Biochemist: Which surface of the target does the binder cover? The target is a cupin from Pseudonocardiales, possibly one domain of it: MYTVTTDDQSQQQVDALPAEALAPFAEARATLEVAPWNGAPYHKHRPDSPMRALTFGPAGQGDIVYLILDDRRRVDMLVVVWLS

The starting nanobody is: QVQLVESGGGSVQAGGSLRLSCAASGTTFNIFIMGWFRQAPGKEREGVAALIVGTGRTYYADSVKGRFTVSLDNAKNTVYLQMNSLKPEDTALYYCAAASFNSESGYWIENMDYWGQGTQVTVSA

In silico complex, binder last:
């Protein structure tokens, strides 16, 4: 399993999530712990890049942009967005 | 750092169309979200549409879904808002906004890092 981390900025973004986003976010975080390579490449033309994006929420309202550090089995969440 | 300049506002009758443009200049390399907000007189500013720059994913307020389309021209660093089937309730000052990857202010819809000065859209009955 991968260790999922935040920095100060992405943690503030997580802390600001509205109540409706919390369960979908928890599901997205669990996906990053188990299968972070299942996310789409953030840059569409670089499909093997470790910079990925994962859409979450029942209407696709959320995205997580993250970096996979495979040699350390770590995922760094860089941006967490919820737009409704 | 980043400057946002809106254009394309104006007056139109209900049912009409307008296209807003927002040209971004400066250090745009780290911009992850660009979007459009609006504020009608006496109301709070609200999000209208947004786009994740790297993936191209788009988001819309329920009140504009199916009528408005946000798009990006990466070569020109310009985001557009195509507004069709306009209604009098769409009358507002429209702002372009953006947030960067290294933002300290957060990216929640009300806390974008960069804001334009706004362009007026007026829809008459």
């Amino acid at each position: 399993m991968y260790t999922v981390t935040t920095d100060d900025q992405s943690q503030q973004q997580v802390d600001a999530l509205p109540a409706e986003a919390l369960a979908p976010f928890a599901e997205a975080r669990a996906t990053l712990e188990v299968a972070p390579w299942n996310g789409a490449p953030y840059h569409k033309h670089r499909p093997d890049s470790p910079m990925r994006a994962l859409t979450f929420g029942p209407a696709g309202q959320g995205d997580i942009v993250y970096l996979i550090l495979d040699d350390r089995r770590r995922v760094d969440m860089l941006v967490v967005v919820w737009l409704s | 750092q980043v400057q946002l300049v809106e254009s394309g506002g104006g007056s139109v009758q209900a049912g009409g169309s307008l296209r807003l443009s927002c040209a971004a200049s400066g250090t745009t390399f780290n911009i992850f979200i660009m979007g459009w907000f609006r504020q009608a007189p006496g109301k709070e500013r609200e999000g209208v549409a947004a786009l994740i720059v790297g993936t191209g994913r788009t988001y819309y307020a329920d009140s504009v879904k199916g009528r408005f389309t946000v798009s990006l021209d990466n070569a020109k660093n310009t985001v557009y808002l195509q507004m069709n089937s306009l209604k009098p309730e769409d009358t507002a000052l429209y702002y372009c906004a953006a947030a960067s990857f290294n933002s300290e202010s957060g990216y929640w819809i009300e806390n974008m890092d960069y804001w334009g000065q706004g362009t007026q859209v007026t829809v008459s009955a």

Structural biologist: Largely nonpolar strand residues around the target's Val79 and Trp82, its loop residues Tyr42 and Leu83, a polar patch around Asp63, and helical Gln9 and Gln13. Numbering runs sequentially along each chain, without an antibody scheme. Every structure and outcome here is a computed prediction, not a measurement.

Biochemist: The opening round changes glycine 54 to glutamate and tyrosine 59 to glutamine, in CDR2. The glycine's backbone hydrogen-bonds to target Tyr42; the tyrosine packs against target Gln61 and Leu83 and hydrogen-bonds to Asp63.

Structural biologist: It ranks lower, with no reliable pose. Glutamate may crowd the backbone contact, or glutamine may miss the ring's packing.

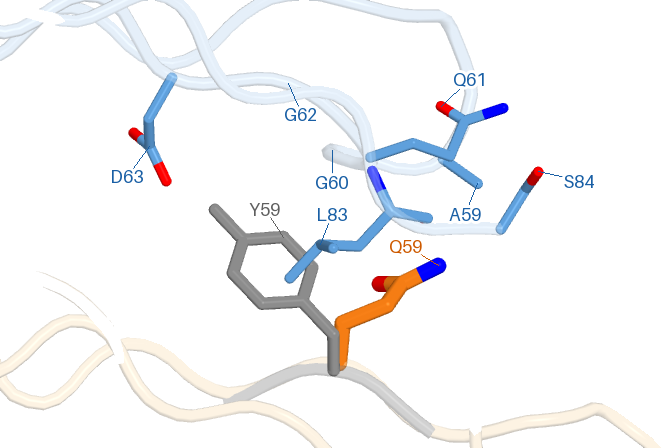
Tyrosine 59 to glutamine near target Gln61, Asp63 and Leu83, with the old side chain gray, the new orange and target residues blue. Only one of the repeated predictions is pictured each time, with dashes for its possible hydrogen bonds; the text counts only contacts that most of the models share.

Biochemist: Next come isoleucine 52 to phenylalanine and tyrosine 59 to methionine. The isoleucine rests against target Tyr42.

Structural biologist: The pair ranks lower and cannot be placed confidently. Phenylalanine may be too bulky, and methionine lacks tyrosine's hydroxyl.

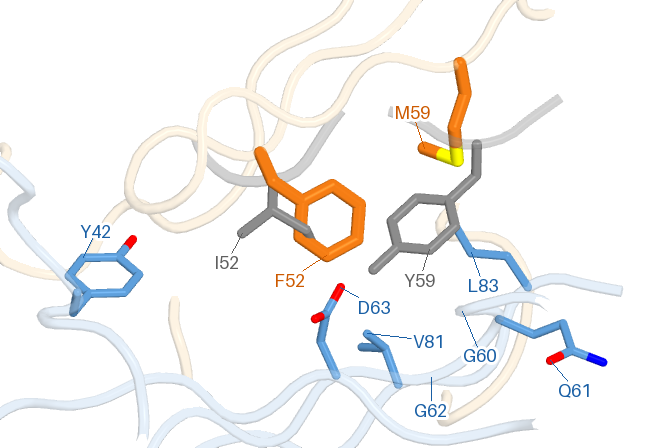
Isoleucine 52 to phenylalanine and tyrosine 59 to methionine, near target Tyr42, Asp63 and Leu83.

Biochemist: What about tyrosine 59 to lysine with tryptophan 108 to proline? That CDR3 tryptophan lies against target Trp82.

Structural biologist: Lower, with an uncertain pose. Both aromatic rings go, and proline could distort the loop, so either might be responsible.

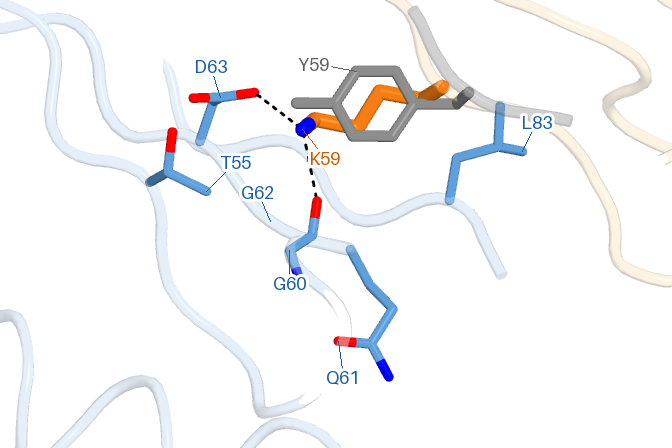
Tyrosine 59 to lysine, near target Gln61, Asp63 and Leu83.

Biochemist: And tyrosine 107 to arginine with isoleucine 109 to arginine? The tyrosine packs against target Gln13; the isoleucine has no consistent partner.

Structural biologist: This ranks far higher and becomes the incumbent. Arg107 lies against target Pro18, while Arg109 grazes Ser84. Binder Ile52 gains packing on target Leu83, Asn102 packs on Gln9, and Ser103's backbone bonds to Gln13, though Trp108 stops packing on Trp82. CDR3 seems to reseat, but neither arginine can be credited alone.

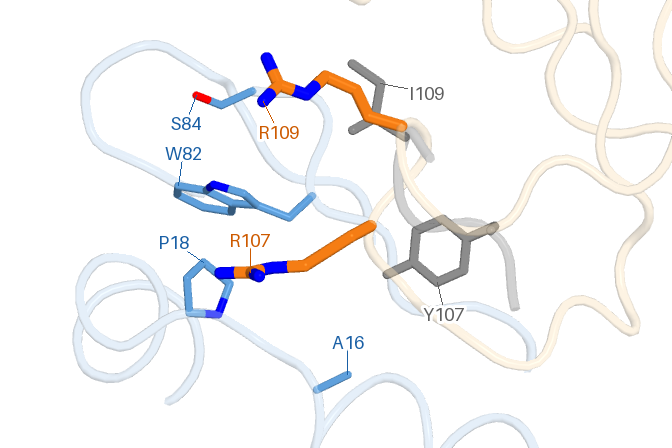
Tyrosine 107 to arginine and isoleucine 109 to arginine, near target Pro18, Trp82 and Ser84.

Biochemist: Then serine 103 to asparagine, where the backbone bonds to target Gln13?

Structural biologist: It ranks below the incumbent. Asn103's backbone bonds to target Gln9 as well, but binder Gly106 loses its backbone bond with target Trp82, and the new Ile52 and Asn102 packing disappears. The larger side chain probably shifts the loop.

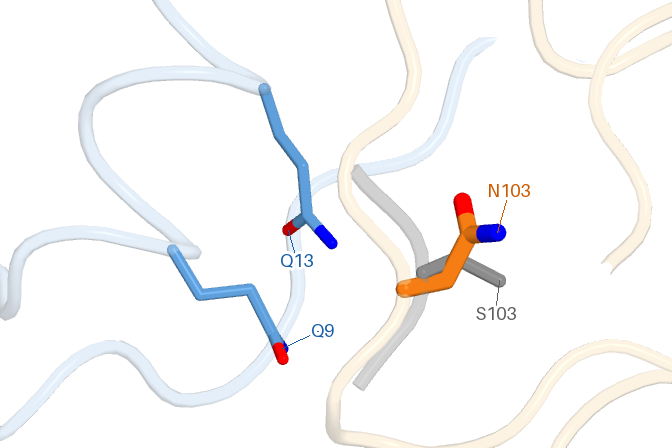
Serine 103 to asparagine, with target Gln9 and Gln13.

Biochemist: How does tryptophan 108 to phenylalanine fare? The tryptophan now packs on target Leu83 and hydrogen-bonds to its backbone.

Structural biologist: Far lower, without a dependable pose. Phenylalanine is smaller and has no ring NH, so the indole's size or hydrogen bonding likely matters.

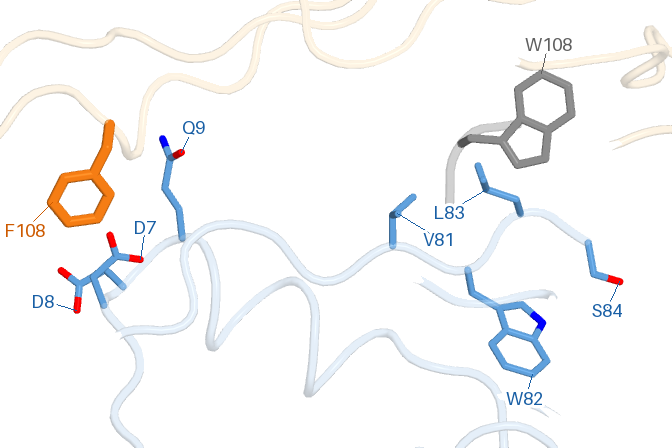
Tryptophan 108 to phenylalanine, near target Trp82, Leu83 and Ser84.

Biochemist: Take alanine 99 to methionine, at a CDR3 position with no stable target contact.

Structural biologist: The ranking drops. Met99 just brushes target Val81 and binder Ile52 meets Asp63, but binder Phe101 loses target Val65. The added bulk may nudge that ring aside.

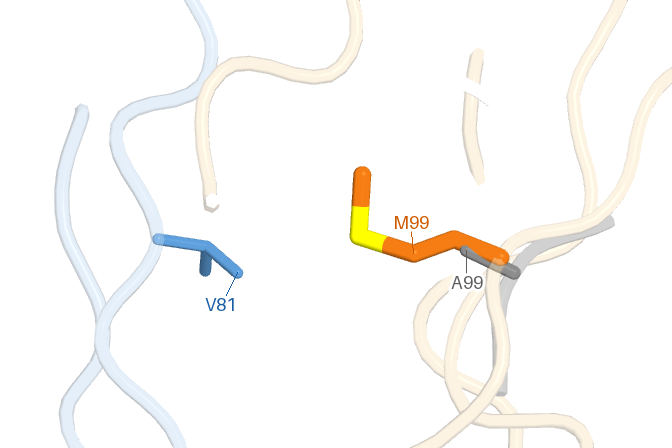
Alanine 99 to methionine, beside target Val81.

Biochemist: What of phenylalanine 101 to tryptophan, with serine 103 to asparagine again? The phenylalanine nestles among target Tyr42, Met51, Val65 and Val79.

Structural biologist: That ranks far lower, and no convincing pose emerges. Asn103 alone keeps a pose and costs less, suggesting that tryptophan overfills this hydrophobic site.

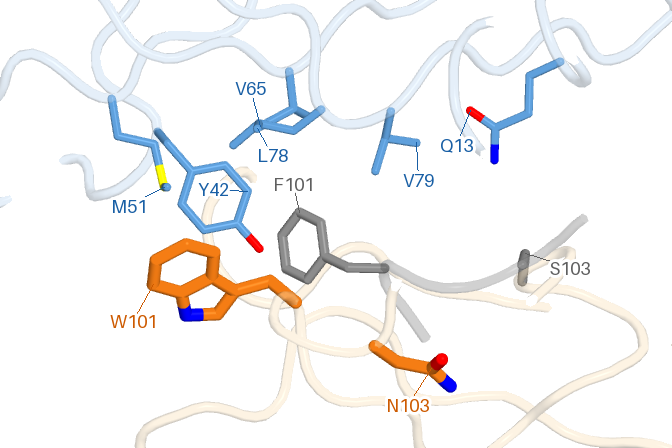
Phenylalanine 101 to tryptophan and serine 103 to asparagine, near target Gln13, Tyr42, Met51, Val65 and Val79.

Biochemist: Now phenylalanine 32 to tyrosine and threonine 55 to glycine. The CDR1 phenylalanine covers target Val79 and Val81; the binder's threonine packs on target Tyr42 and shares a backbone hydrogen bond with it.

Structural biologist: They rank far lower, leaving the pose unresolved. A hydroxyl may suit the valines poorly, or glycine may loosen CDR2.

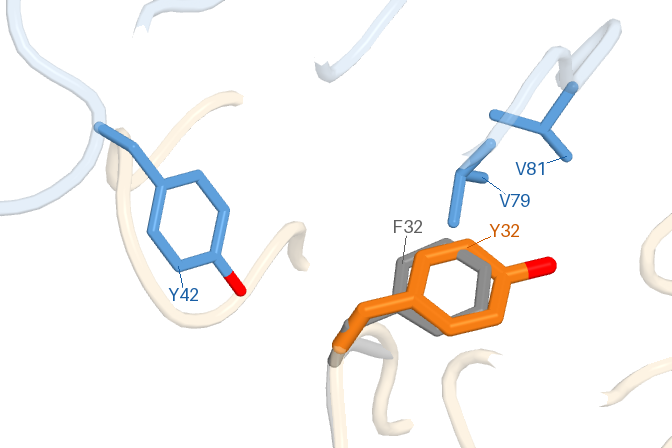
Phenylalanine 32 to tyrosine, near target Tyr42, Val79 and Val81.

Biochemist: And glycine 54 to serine with serine 103 to lysine? Their backbones bond to target Tyr42 and Gln13, respectively.

Structural biologist: The ranking falls a long way, with no trustworthy pose. Both positions may need small residues to keep their backbones close to the target.

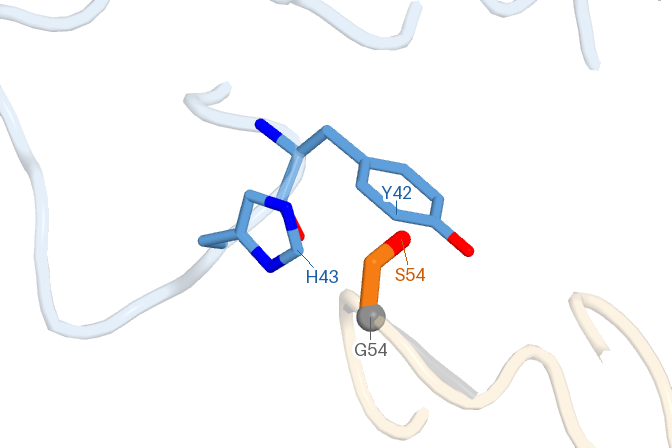
Glycine 54 to serine, beside target Tyr42 and His43.

Biochemist: Suppose glycine 54 to serine comes with tyrosine 59 to phenylalanine, which keeps the ring that meets target Gln61 and Leu83?

Structural biologist: Again far lower, and not confidently placed. Serine is shared with the previous round, making it suspect, but losing the hydroxyl for target Asp63 could also hurt.

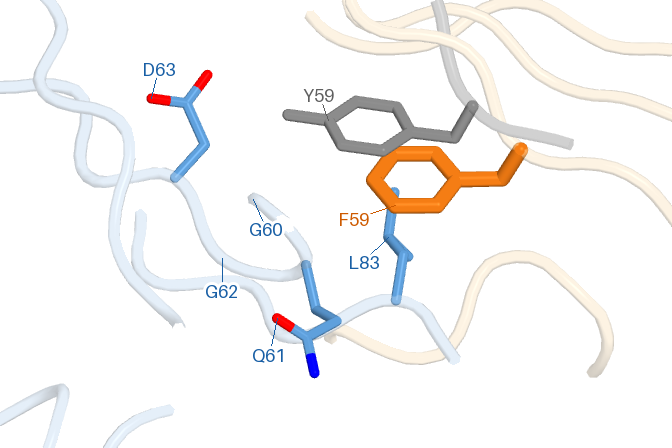
Tyrosine 59 to phenylalanine, near target Gln61, Asp63 and Leu83.

Biochemist: Consider arginine 57 to serine with tryptophan 108 to methionine, the latter at target Leu83. The arginine salt-bridges to target Asp63, hydrogen-bonds to the target's Thr55 and Gly60 backbone, and packs on that threonine.

Structural biologist: This lands far lower, without a credible pose. Serine is probably too short for that polar network, and methionine, like phenylalanine, lacks the indole.

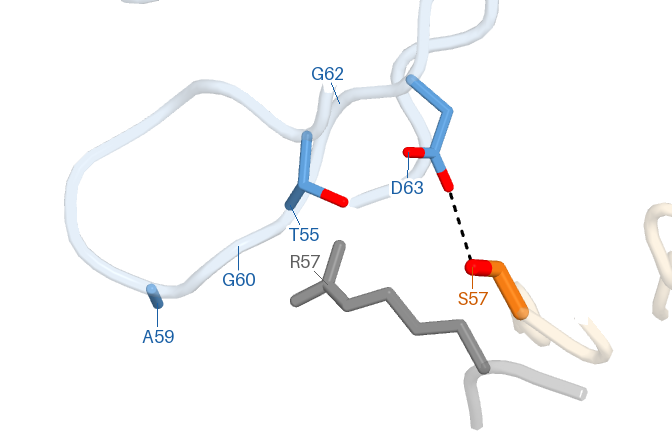
Arginine 57 to serine, near target Thr55, Gly60 and Asp63.

Biochemist: What if arginine 57 to serine accompanies glutamate 104 to serine? The glutamate only skims target Gln12 and Gln13.

Structural biologist: It also ranks far lower. Ser57 makes no lasting contact, while Ser104 still skims target Gln13. The lost arginine network is the likelier cause, though it isn't isolated.

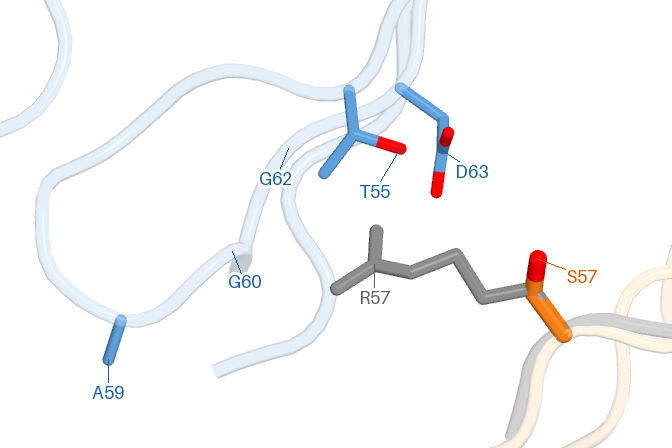
Arginine 57 to serine, with target Thr55, Ala59, Gly60 and Asp63.

Biochemist: Next is asparagine 102 to leucine. The asparagine packs against target Gln9 and bonds to it through the backbone.

Structural biologist: It ranks much lower, and the pose becomes uncertain. A nonpolar side chain may suit the glutamine poorly, or change the loop's shape.

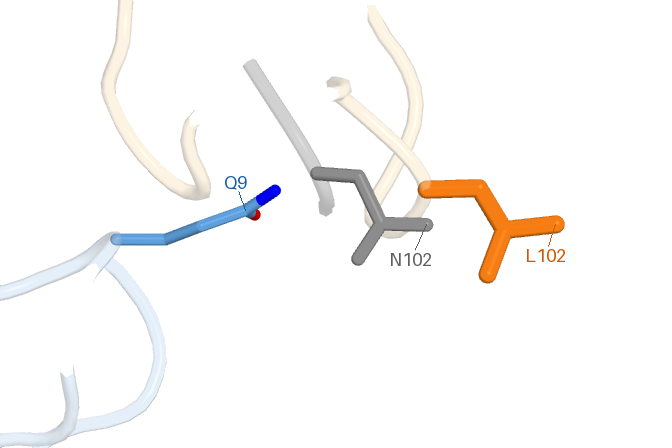
Asparagine 102 to leucine, beside target Gln9.

Biochemist: And glycine 106 to leucine, where the backbone pairs with that of target Trp82?

Structural biologist: Far lower. Leu106 loses that bond and only grazes target Gln9, Gln13 and Leu78. Binder Ala50, Ile52 and Trp108 find new packing, but Ser103's bond to target Gln13 and Asn102's packing go. There is probably no room for leucine in the incumbent's arrangement.

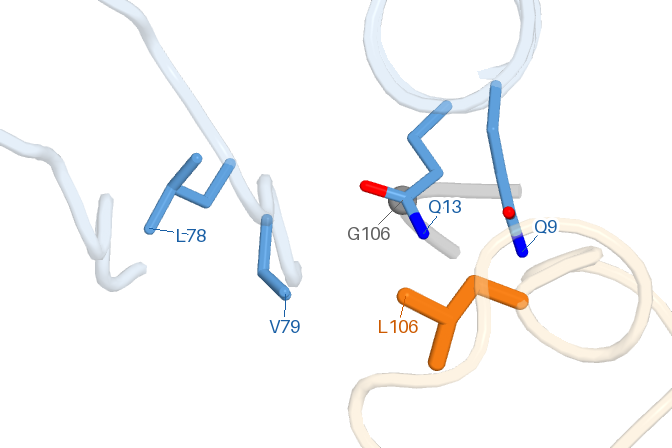
Glycine 106 to leucine, near target Gln9, Gln13, Leu78 and Val79.

Biochemist: How about isoleucine 52 to methionine? The isoleucine currently packs on target Leu83.

Structural biologist: It ranks lower. Met52 reaches target Tyr42, Asp63 and Val65 instead, and binder Ser103 bonds to Gln9, but Trp108's bond to target Leu83 and Asn102's packing are lost. The longer side chain may shift the binder slightly.

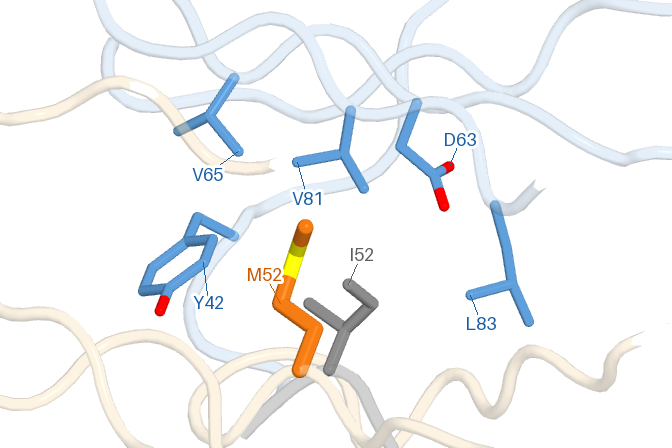
Isoleucine 52 to methionine, among target Tyr42, Asp63, Val65 and Leu83.

Biochemist: What happens with asparagine 102 to valine, again facing target Gln9?

Structural biologist: The ranking drops sharply, with no reliable pose. Valine and leucine differ in size but fare alike, suggesting that asparagine's polarity or backbone preferences matter.

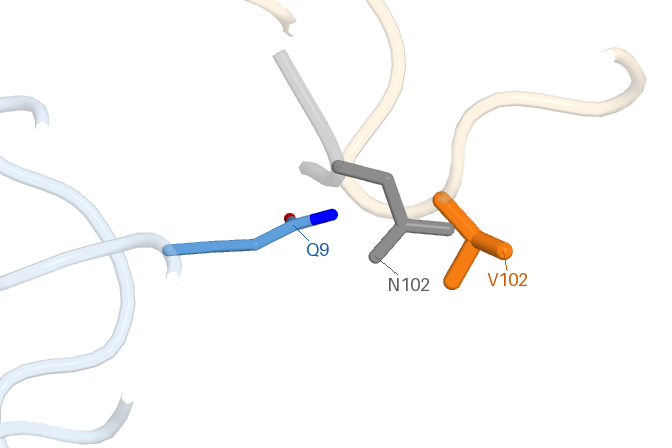
Asparagine 102 to valine, beside target Gln9.

Biochemist: And isoleucine 33 to asparagine, in CDR1? The isoleucine packs against target Leu83.

Structural biologist: It ranks far higher and replaces the incumbent. Asn33 only lightly touches target Val81 and Leu83. Binder Ala50 now packs on target Leu83, Ile52 moves from Leu83 to Asp63, and Tyr59 adds Gly60, while Asn102's packing and Trp108's bond to Leu83 go. CDR2 may settle better, but the contacts don't fully explain the gain.

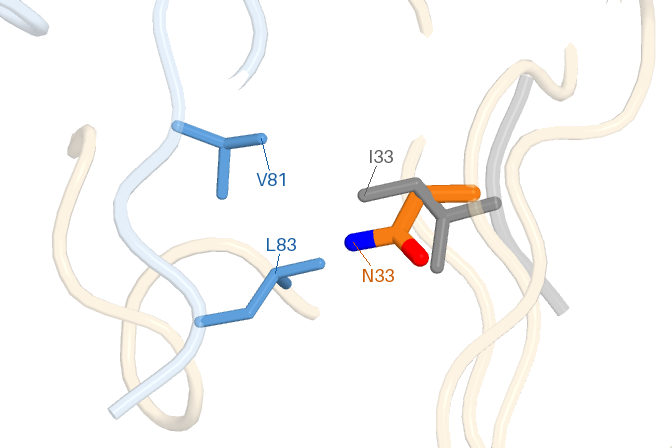
Isoleucine 33 to asparagine, beside target Val81 and Leu83.

Biochemist: Which design comes out best overall?

Structural biologist: That one, carrying Asn33, Arg107 and Arg109. It ranks far above the start, with a confidently predicted interface: QVQLVESGGGSVQAGGSLRLSCAASGTTFNIFNMGWFRQAPGKEREGVAALIVGTGRTYYADSVKGRFTVSLDNAKNTVYLQMNSLKPEDTALYYCAAASFNSESGRWRENMDYWGQGTQVTVSA

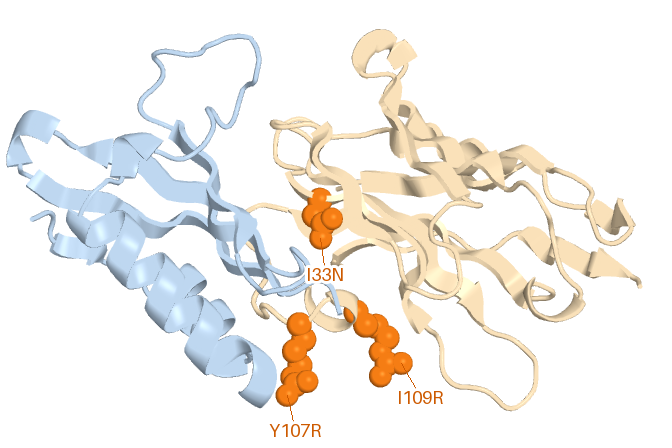
The final complex, with the target pale blue, the binder pale orange and side chains that differ from the start as orange spheres.

Biochemist: So what does this target want from a binder?

Structural biologist: The predictions favor phenylalanines at binder positions 32 and 101 over the target's valine-rich surface, Arg57 against target Asp63, and Tyr59 and Trp108 around target Leu83. They favor backbone hydrogen bonds from binder Gly54 and Thr55 to target Tyr42, from Asn102 and Ser103 to the helix glutamines, and from Gly106 and Trp108 to target Trp82. Asparagine is preferred to isoleucine at 33, and the arginines at 107 and 109 are favored as a pair.

They disfavor extra bulk at binder positions 52, 99, 103 and 106, nonpolar residues at 102, and replacing Trp108. Positions 32, 54, 55, 57, 59 and 101 change only alongside other substitutions, so the case for keeping each is less certain.